Q: The target is a methyltransferase type 11 domain-containing protein from Actinomycetes, possibly just one domain of it, and the binder is a nanobody.

Target: MSALVPRDEVVDTRVVTSEPFGMFEAMYAGAEAGGAEPPWDYGAPRPQFVEWAEAQDLSGGGRPALVIGCGYGADAEFLASLGFLTTAFDFAPTAIAGARRKHPDSQVNYLVADVLHLPREWQGVFDLVVESLTVQSMPPEQHPVAARNIAALVAPEGTLLVLATTREEDSEVKGPPWPLTRAELKEFVDGDLVMRRLERIEGGSWWRAELSRGRERPDASANQAASDP

Starting nanobody: QVQLQESGGGLVQPGSSLRLSCAASGFTFSDYVMAWVRQAPGKGPEWVSSIAPGIGLSWYATSVKGRFSISRDNPSKTLYLQMNSLRPEDSAVYYCARLGRGPRPFAYDYRGQGTQVTVSS

A model of the two together, with the target as the first chain:
Amino acid sequence: MSALVPRDEVVDTRVVTSEPFGMFEAMYAGAEAGGAEPPWDYGAPRPQFVEWAEAQDLSGGGRPALVIGCGYGADAEFLASLGFLTTAFDFAPTAIAGARRKHPDSQVNYLVADVLHLPREWQGVFDLVVESLTVQSMPPEQHPVAARNIAALVAPEGTLLVLATTREEDSEVKGPPWPLTRAELKEFVDGDLVMRRLERIEGGSWWRAELSRGRERPDASANQAASDP
Amino acid sequence: QVQLQESGGGLVQPGSSLRLSCAASGFTFSDYVMAWVRQAPGKGPEWVSSIAPGIGLSWYATSVKGRFSISRDNPSKTLYLQMNSLRPEDSAVYYCARLGRGPRPFAYDYRGQGTQVTVSS
Repeated sequence: MSALVPRDEVVDTRVVTSEPFGMFEAMYAGAEAGGAEPPWDYGAPRPQFVEWAEAQDLSGGGRPALVIGCGYGADAEFLASLGFLTTAFDFAPTAIAGARRKHPDSQVNYLVADVLHLPREWQGVFDLVVESLTVQSMPPEQHPVAARNIAALVAPEGTLLVLATTREEDSEVKGPPWPLTRAELKEFVDGDLVMRRLERIEGGSWWRAELSRGRERPDASANQAASDP
Repeated sequence: QVQLQESGGGLVQPGSSLRLSCAASGFTFSDYVMAWVRQAPGKGPEWVSSIAPGIGLSWYATSVKGRFSISRDNPSKTLYLQMNSLRPEDSAVYYCARLGRGPRPFAYDYRGQGTQVTVSS
């Protein structure tokens, strides 16, 4: 192992892939050169995430949190502002460079990493994991592995929040993105990490799923909680 | 019984370095986020740095980033804080703290007695 000096360096878990990751990197590079910003990264935390956090008066309390696919970091900065010890990663190096430039005094650890190849020592570390729109940026054949890798990050008694756009079962979509089906949201269930709430929100066009790694049996009404508000 | 014992503080001049240690016992050290928190006279506690269970992830207050380094040695159940380029505003009692698990309003469930760091010319 490295010396007893803490590191906030890039964790090198990457396996470089050419496409579609190259498309996302190109869009961030274009934004950095003064062009159009990526449509998914408008500089504020996701309203669906903020609403969920405010509804429960969420407080970090110095607990570790992770944002997957962080882009320019708005969701990660929001979590840090609530008192979470926040790590955030994206596979696009220029997104991470932009996040660091936009938030130069931030305590957030911004890293380049690949959800398909995360460090083993991250398993069970994070009391809150937020996945927003990242799994759907990958081809569907990768969704089960990505969901499993994300679920493994959740600490005992921790929470996973998943935000995704909706896709009907059996629909064929030529992505990216490949929105998630209801069945794919269930792929985040893993051992004692169970669905607490599964909601269709925004008139049914979004999923918001809350899973918890708990000591209790799953709530038998989890699918009822998935109804639109 | 959870115990945390800090050591390594002292009186030093600005620009000096100190290395703090915290000996832990009574719990599975490697399972917990560990932290350094400091408190100057007449002020509230100030979070300094935290380190994840296992290896590789650490966090720092903006006021100390780049000058302080947190580390842990899980086999010896010891937490460290290397403090470089010390300034008078770093003067405080430094506490080793364990992050409690679960959803709680206060993060730390145990801390030690502290070790005094005084930086003065």

Where does the nanobody sit?

A: On a patch made mostly of strands and loops, where the target offers nonpolar Pro64, Leu85, Trp122 and Phe126 along with exposed backbone. All structures and binding outcomes here are computed, and none is measured. Numbering runs sequentially along each chain, without an antibody scheme.

Q: What does P105R do in CDR3?

A: The binder's Pro105 has no steady contact with the target. With arginine, predicted affinity rises, and this variant becomes the incumbent, the design on which further replacements are made. The pose shifts and Arg105 grazes target Ser59, too light a contact to explain the gain.

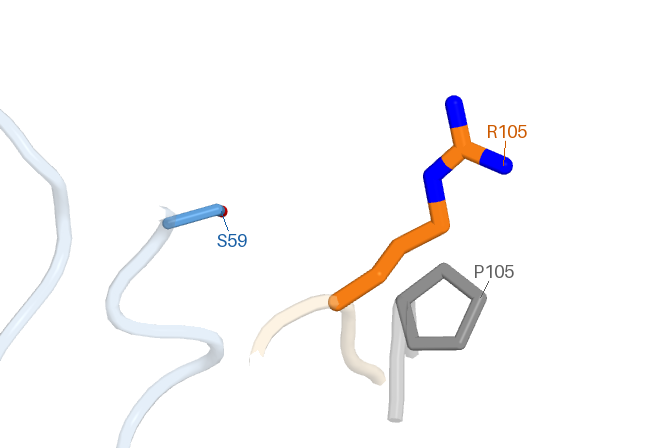
P105R near target Ser59, with the old side chain gray, the new one orange and target residues blue. These views use one predicted model apiece and draw its polar contacts as dashes; a bond that most other predictions lack is treated as absent in the text.

Q: What about I55W/W59G/F106H?

A: In CDR2, Ile55 brushes target Glu121, while Trp59 rests against target Pro64, Leu85 and Thr86 and hydrogen-bonds to the Thr86 backbone. Phe106 in CDR3 skims target Gly61. The variant ranks far lower, and no reliable pose emerges. Losing the tryptophan's broad ring is a likely cause, though the three replacements cannot be separated.

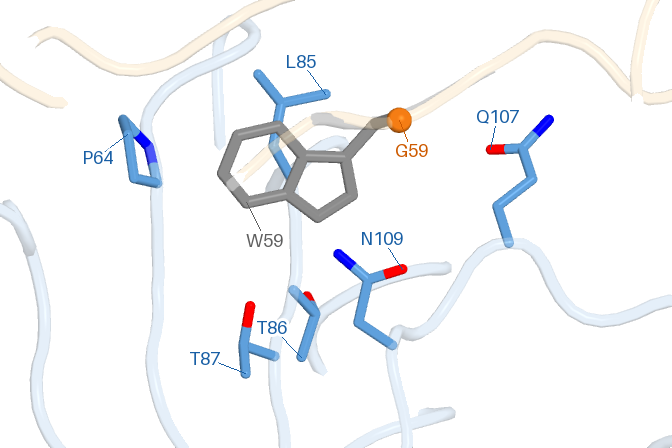
W59G laid onto the incumbent's pose, near target Pro64, Leu85 and Thr86.

Q: And W59K/G102E/R105Q?

A: Besides Trp59, this changes two CDR3 residues: Gly102, lightly touching target Arg63 and Glu157, and Arg105, beside target Ser59. Predicted affinity falls sharply, and again the nanobody cannot be placed with confidence. Lysine, like glycine, lacks the flat indole surface, which may explain much of the drop, although the CDR3 changes could contribute.

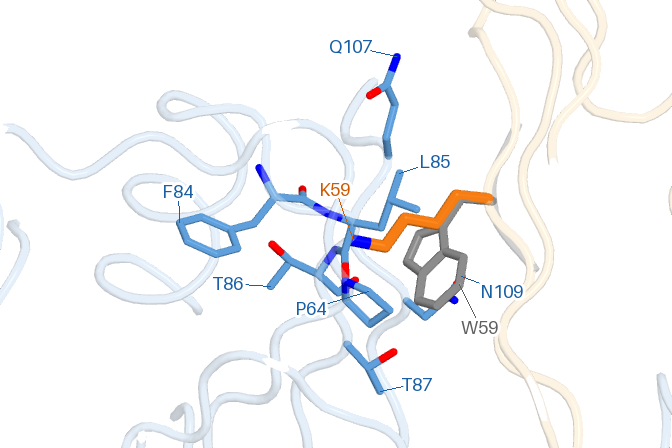
W59K superimposed on the incumbent's pose, with target Pro64, Leu85 and Thr86.

Q: How does P103N/F106G/A107G fare?

A: In CDR3, Pro103 grazes target Arg63, Phe106 grazes target Gly61, and Ala107 has no steady partner. The modelled interface improves, making this the incumbent. In a shifted pose, Asn103 still brushes target Arg63, and Gly106 lies lightly along the same loop. The binder's Gly107 forms a backbone-to-backbone hydrogen bond with target Gly61, and its Arg105 gains a hydrogen bond to the backbone of target Asp57. The glycines plausibly let CDR3 bend closer, but the gain belongs to the trio.

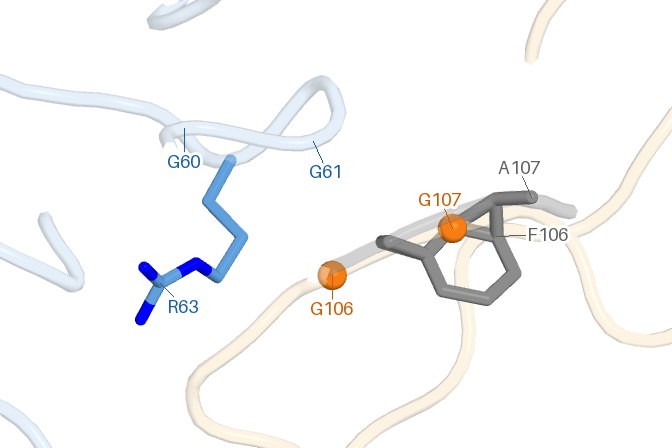
F106G/A107G by target Gly60, Gly61 and Arg63, with the old binder laid onto the new pose.

Q: What happens with I55H/L57W/G107S?

A: The binder's Ile55 skims target Glu121, its Leu57 in CDR2 nestles against target Trp122 and Phe126, and its Gly107 bonds to target Gly61. This variant comes out far behind in the prediction. Ser107 keeps that bond, and His55 has no steady contact. Trp57 hydrogen-bonds to target Thr87 and lies against Thr87, Leu111 and Trp122, but no longer Phe126. Binder Trp59 gains a bond to the target's Leu85 backbone yet loses its packing against Thr86, and binder Ser50 loses Leu85. The bulkier residue at 57 may disturb the fit of CDR2.

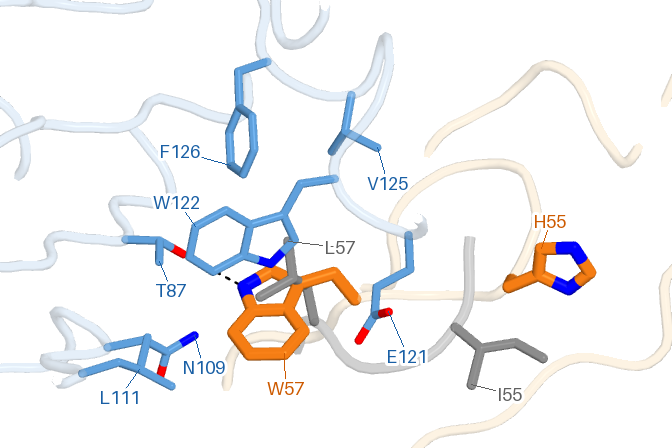
L57W and I55H among target Thr87, Leu111, Glu121, Trp122 and Phe126.

Q: What of V33I/R104Y?

A: Val33 in CDR1 sits against target Pro64, and Arg104 in CDR3 bonds through its backbone to target Arg63. The modelled interface deteriorates greatly. Ile33 still meets Pro64, but Tyr104 settles on target Leu58 and the pose shifts. Binder Trp59 loses its packing against target Thr86, and binder Arg105 loses the salt bridge it makes with target Asp57 in the incumbent. Tyrosine may draw the loop out of position, though isoleucine could share responsibility.

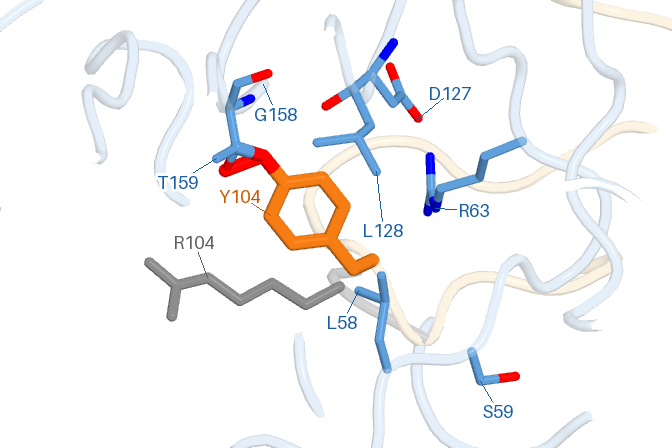
R104Y with target Leu58, Ser59 and Arg63.

Q: And L99S/R104K?

A: Leu99 in CDR3 covers target Gly62 and Arg63, and binder Arg104 has its backbone bond to that same Arg63. The pair is expected to reduce affinity substantially. Ser99 only grazes Gly62, and Lys104 has no steady contact. Serine is probably too small to fill in for leucine, and keeping a positive charge at 104 is not enough in this combination.

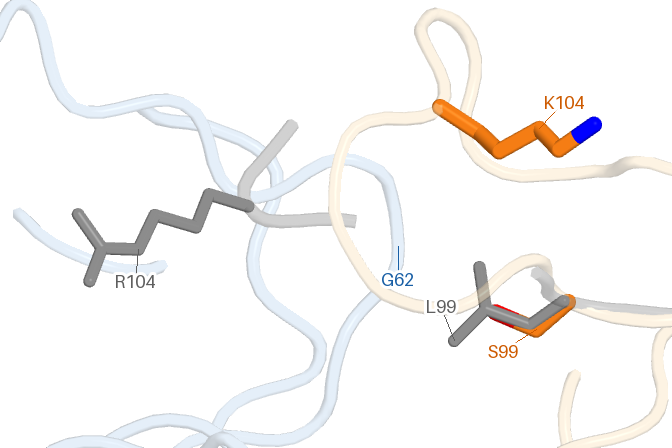
L99S/R104K near target Gly62, with the old binder laid onto the new pose.

Q: What does S50M/L57W do?

A: Both are in CDR2, with Ser50 against target Leu85 and Leu57 against target Trp122 and Phe126. Predicted affinity falls steeply, leaving no dependable pose to inspect. Both replacements add bulk, so crowding is a reasonable guess. Tryptophan at 57 has now appeared in two large losses, though never alone.

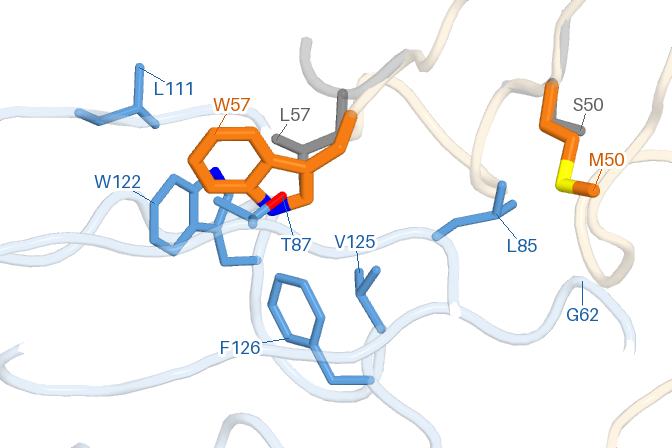
S50M/L57W laid onto the incumbent's pose, near target Leu85, Trp122 and Phe126.

Q: How about R105G alone?

A: The binder's Arg105 holds target Asp57 by a salt bridge and a hydrogen bond to its backbone. The glycine variant ranks lower. Gly105 merely skims the target loop around Ser59 and Gly61, and neighbouring Arg104 loses its backbone bond to target Arg63. This suggests that the side chain at 105 helps position the adjacent backbone.

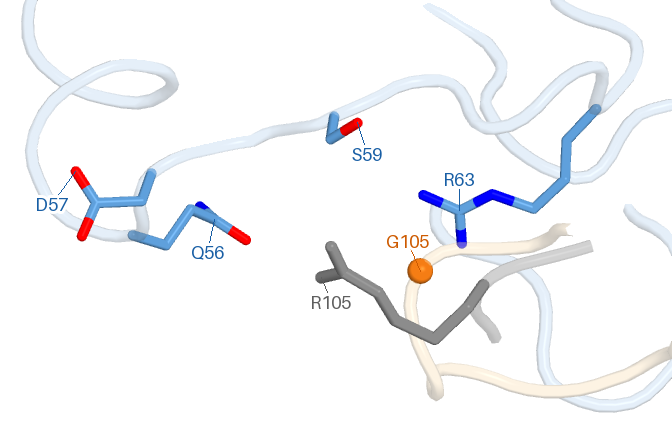
R105G with target Gln56, Asp57, Ser59 and Arg63.

Q: And R104H/Y108A?

A: In CDR3, Arg104 has its backbone bond to target Arg63, and Tyr108 brushes target Gly62. The variant comes out behind in the prediction. His104 keeps the bond and Ala108 makes no steady contact, but the pose shifts and binder Arg105 loses both links to target Asp57. Either replacement might alter how the loop sits.

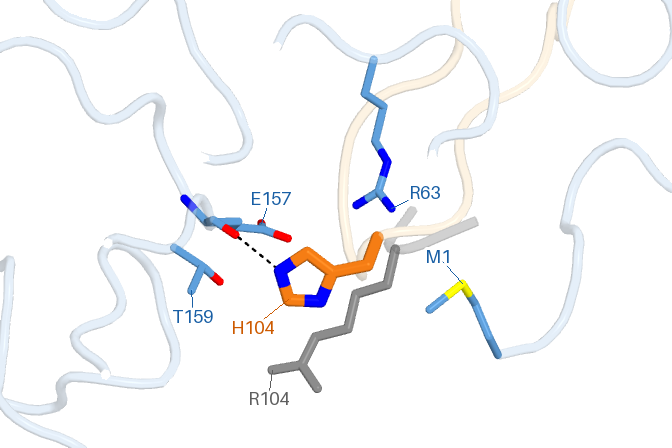
R104H near target Arg63, Glu157 and Thr159, with the old binder laid onto the new pose.

Q: What happens with R105K?

A: This again replaces the arginine that engages target Asp57. Predicted affinity is essentially unchanged, and the incumbent keeps arginine. In a shifted pose, Lys105 makes only light contacts with target Asp57 and the nearby loop. The specific arginine bonds therefore seem dispensable, and a long, positively charged side chain may be enough.

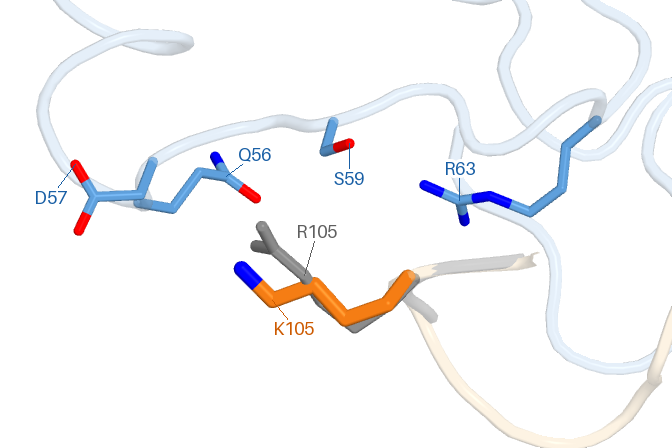
R105K with target Gln56, Asp57, Ser59 and Arg63.

Q: What about R104W by itself?

A: The binder's Arg104 bonds to target Arg63 through its backbone, which tryptophan could also do in principle. The modelled interface deteriorates. Trp104 only grazes Arg63, the pose moves, and binder Arg105 loses its salt bridge to target Asp57. The side chain at 104 thus matters, perhaps by shaping the loop.

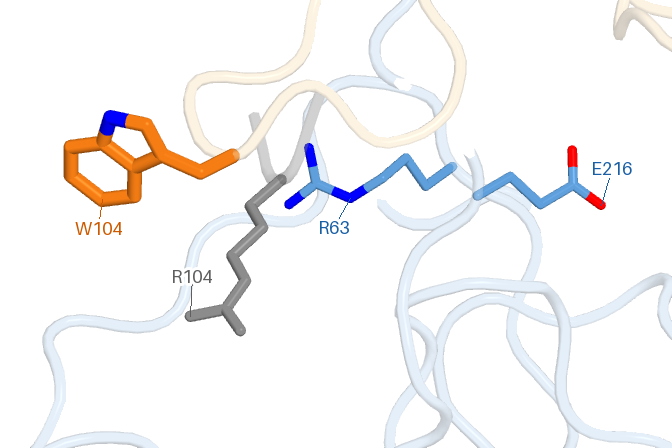
R104W with target Arg63 and Glu216.

Q: How does A52S/I55G fare?

A: These CDR2 residues make only glancing contacts, Ala52 with target Val125 and Ile55 with target Glu121. The pair is expected to enhance affinity and is carried forward in a new incumbent. Ser52 still brushes Val125, while Gly55 has no steady contact. The contacts do not explain the gain, though glycine might ease the CDR2 turn.

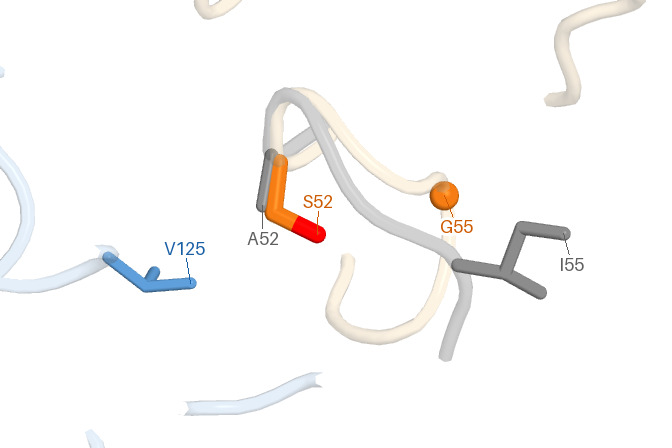
A52S/I55G with target Val125.

Q: And R105P, restoring the starting residue?

A: In this incumbent, Arg105 still makes its salt bridge and hydrogen bond with target Asp57. With proline, the design ranks far lower. Pro105 just reaches target Arg63, and binder Arg104 loses its backbone bond there, as it does with glycine at 105. Proline removes the charge and also restricts the backbone, which may account for the larger penalty.

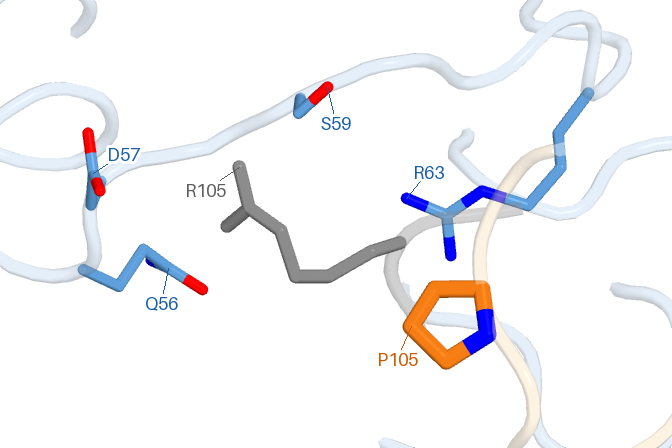
R105P with target Gln56, Asp57, Ser59 and Arg63.

Q: Which design is best overall?

A: The one carrying A52S/I55G/P103N/P105R/F106G/A107G. It ranks far higher than the start, and its interface is predicted with confidence.

Final nanobody: QVQLQESGGGLVQPGSSLRLSCAASGFTFSDYVMAWVRQAPGKGPEWVSSISPGGGLSWYATSVKGRFSISRDNPSKTLYLQMNSLRPEDSAVYYCARLGRGNRRGGYDYRGQGTQVTVSS

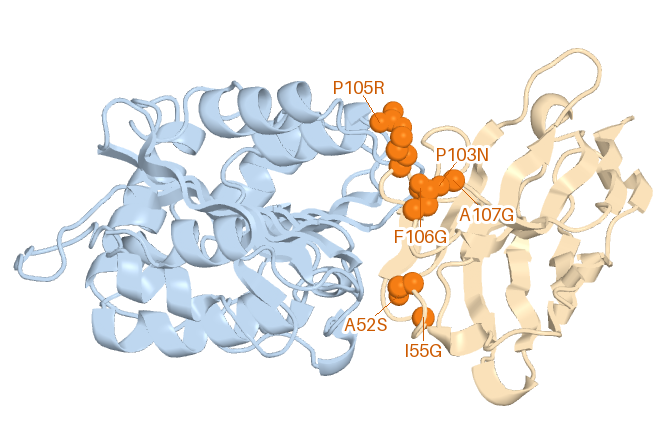
The final complex, with the target pale blue, the binder pale orange and side chains that differ from the start as orange spheres.

Q: What does this target want from a binder?

A: The predictions favor keeping a largely nonpolar core. The binder's Trp59 spans target Pro64, Leu85 and Thr86, supported by Val33 on Pro64 and by framework Trp47 and small Ser50 on Leu85. Medium-sized aliphatic residues suit binder positions 57, against target Trp122 and Phe126, and 99, against target Gly62 and Arg63. Binder Ser58 and Thr62 add hydrogen bonds to target Asn109 and Asp105 respectively, though, like Trp47, they are never varied.

In CDR3, the predictions favor arginine at 104, arginine or lysine at 105 near target Asp57, and Asn103, Gly106 and Gly107 as a set, with backbone bonds to the target's loop. In CDR2, they favor Ser52 and Gly55 as a pair. They disfavor glycine or proline at binder position 105 and tryptophan at 104. On the evidence of combined replacements only, they also disfavor removing Trp59, shrinking Leu99, or adding bulk at binder positions 50 and 57.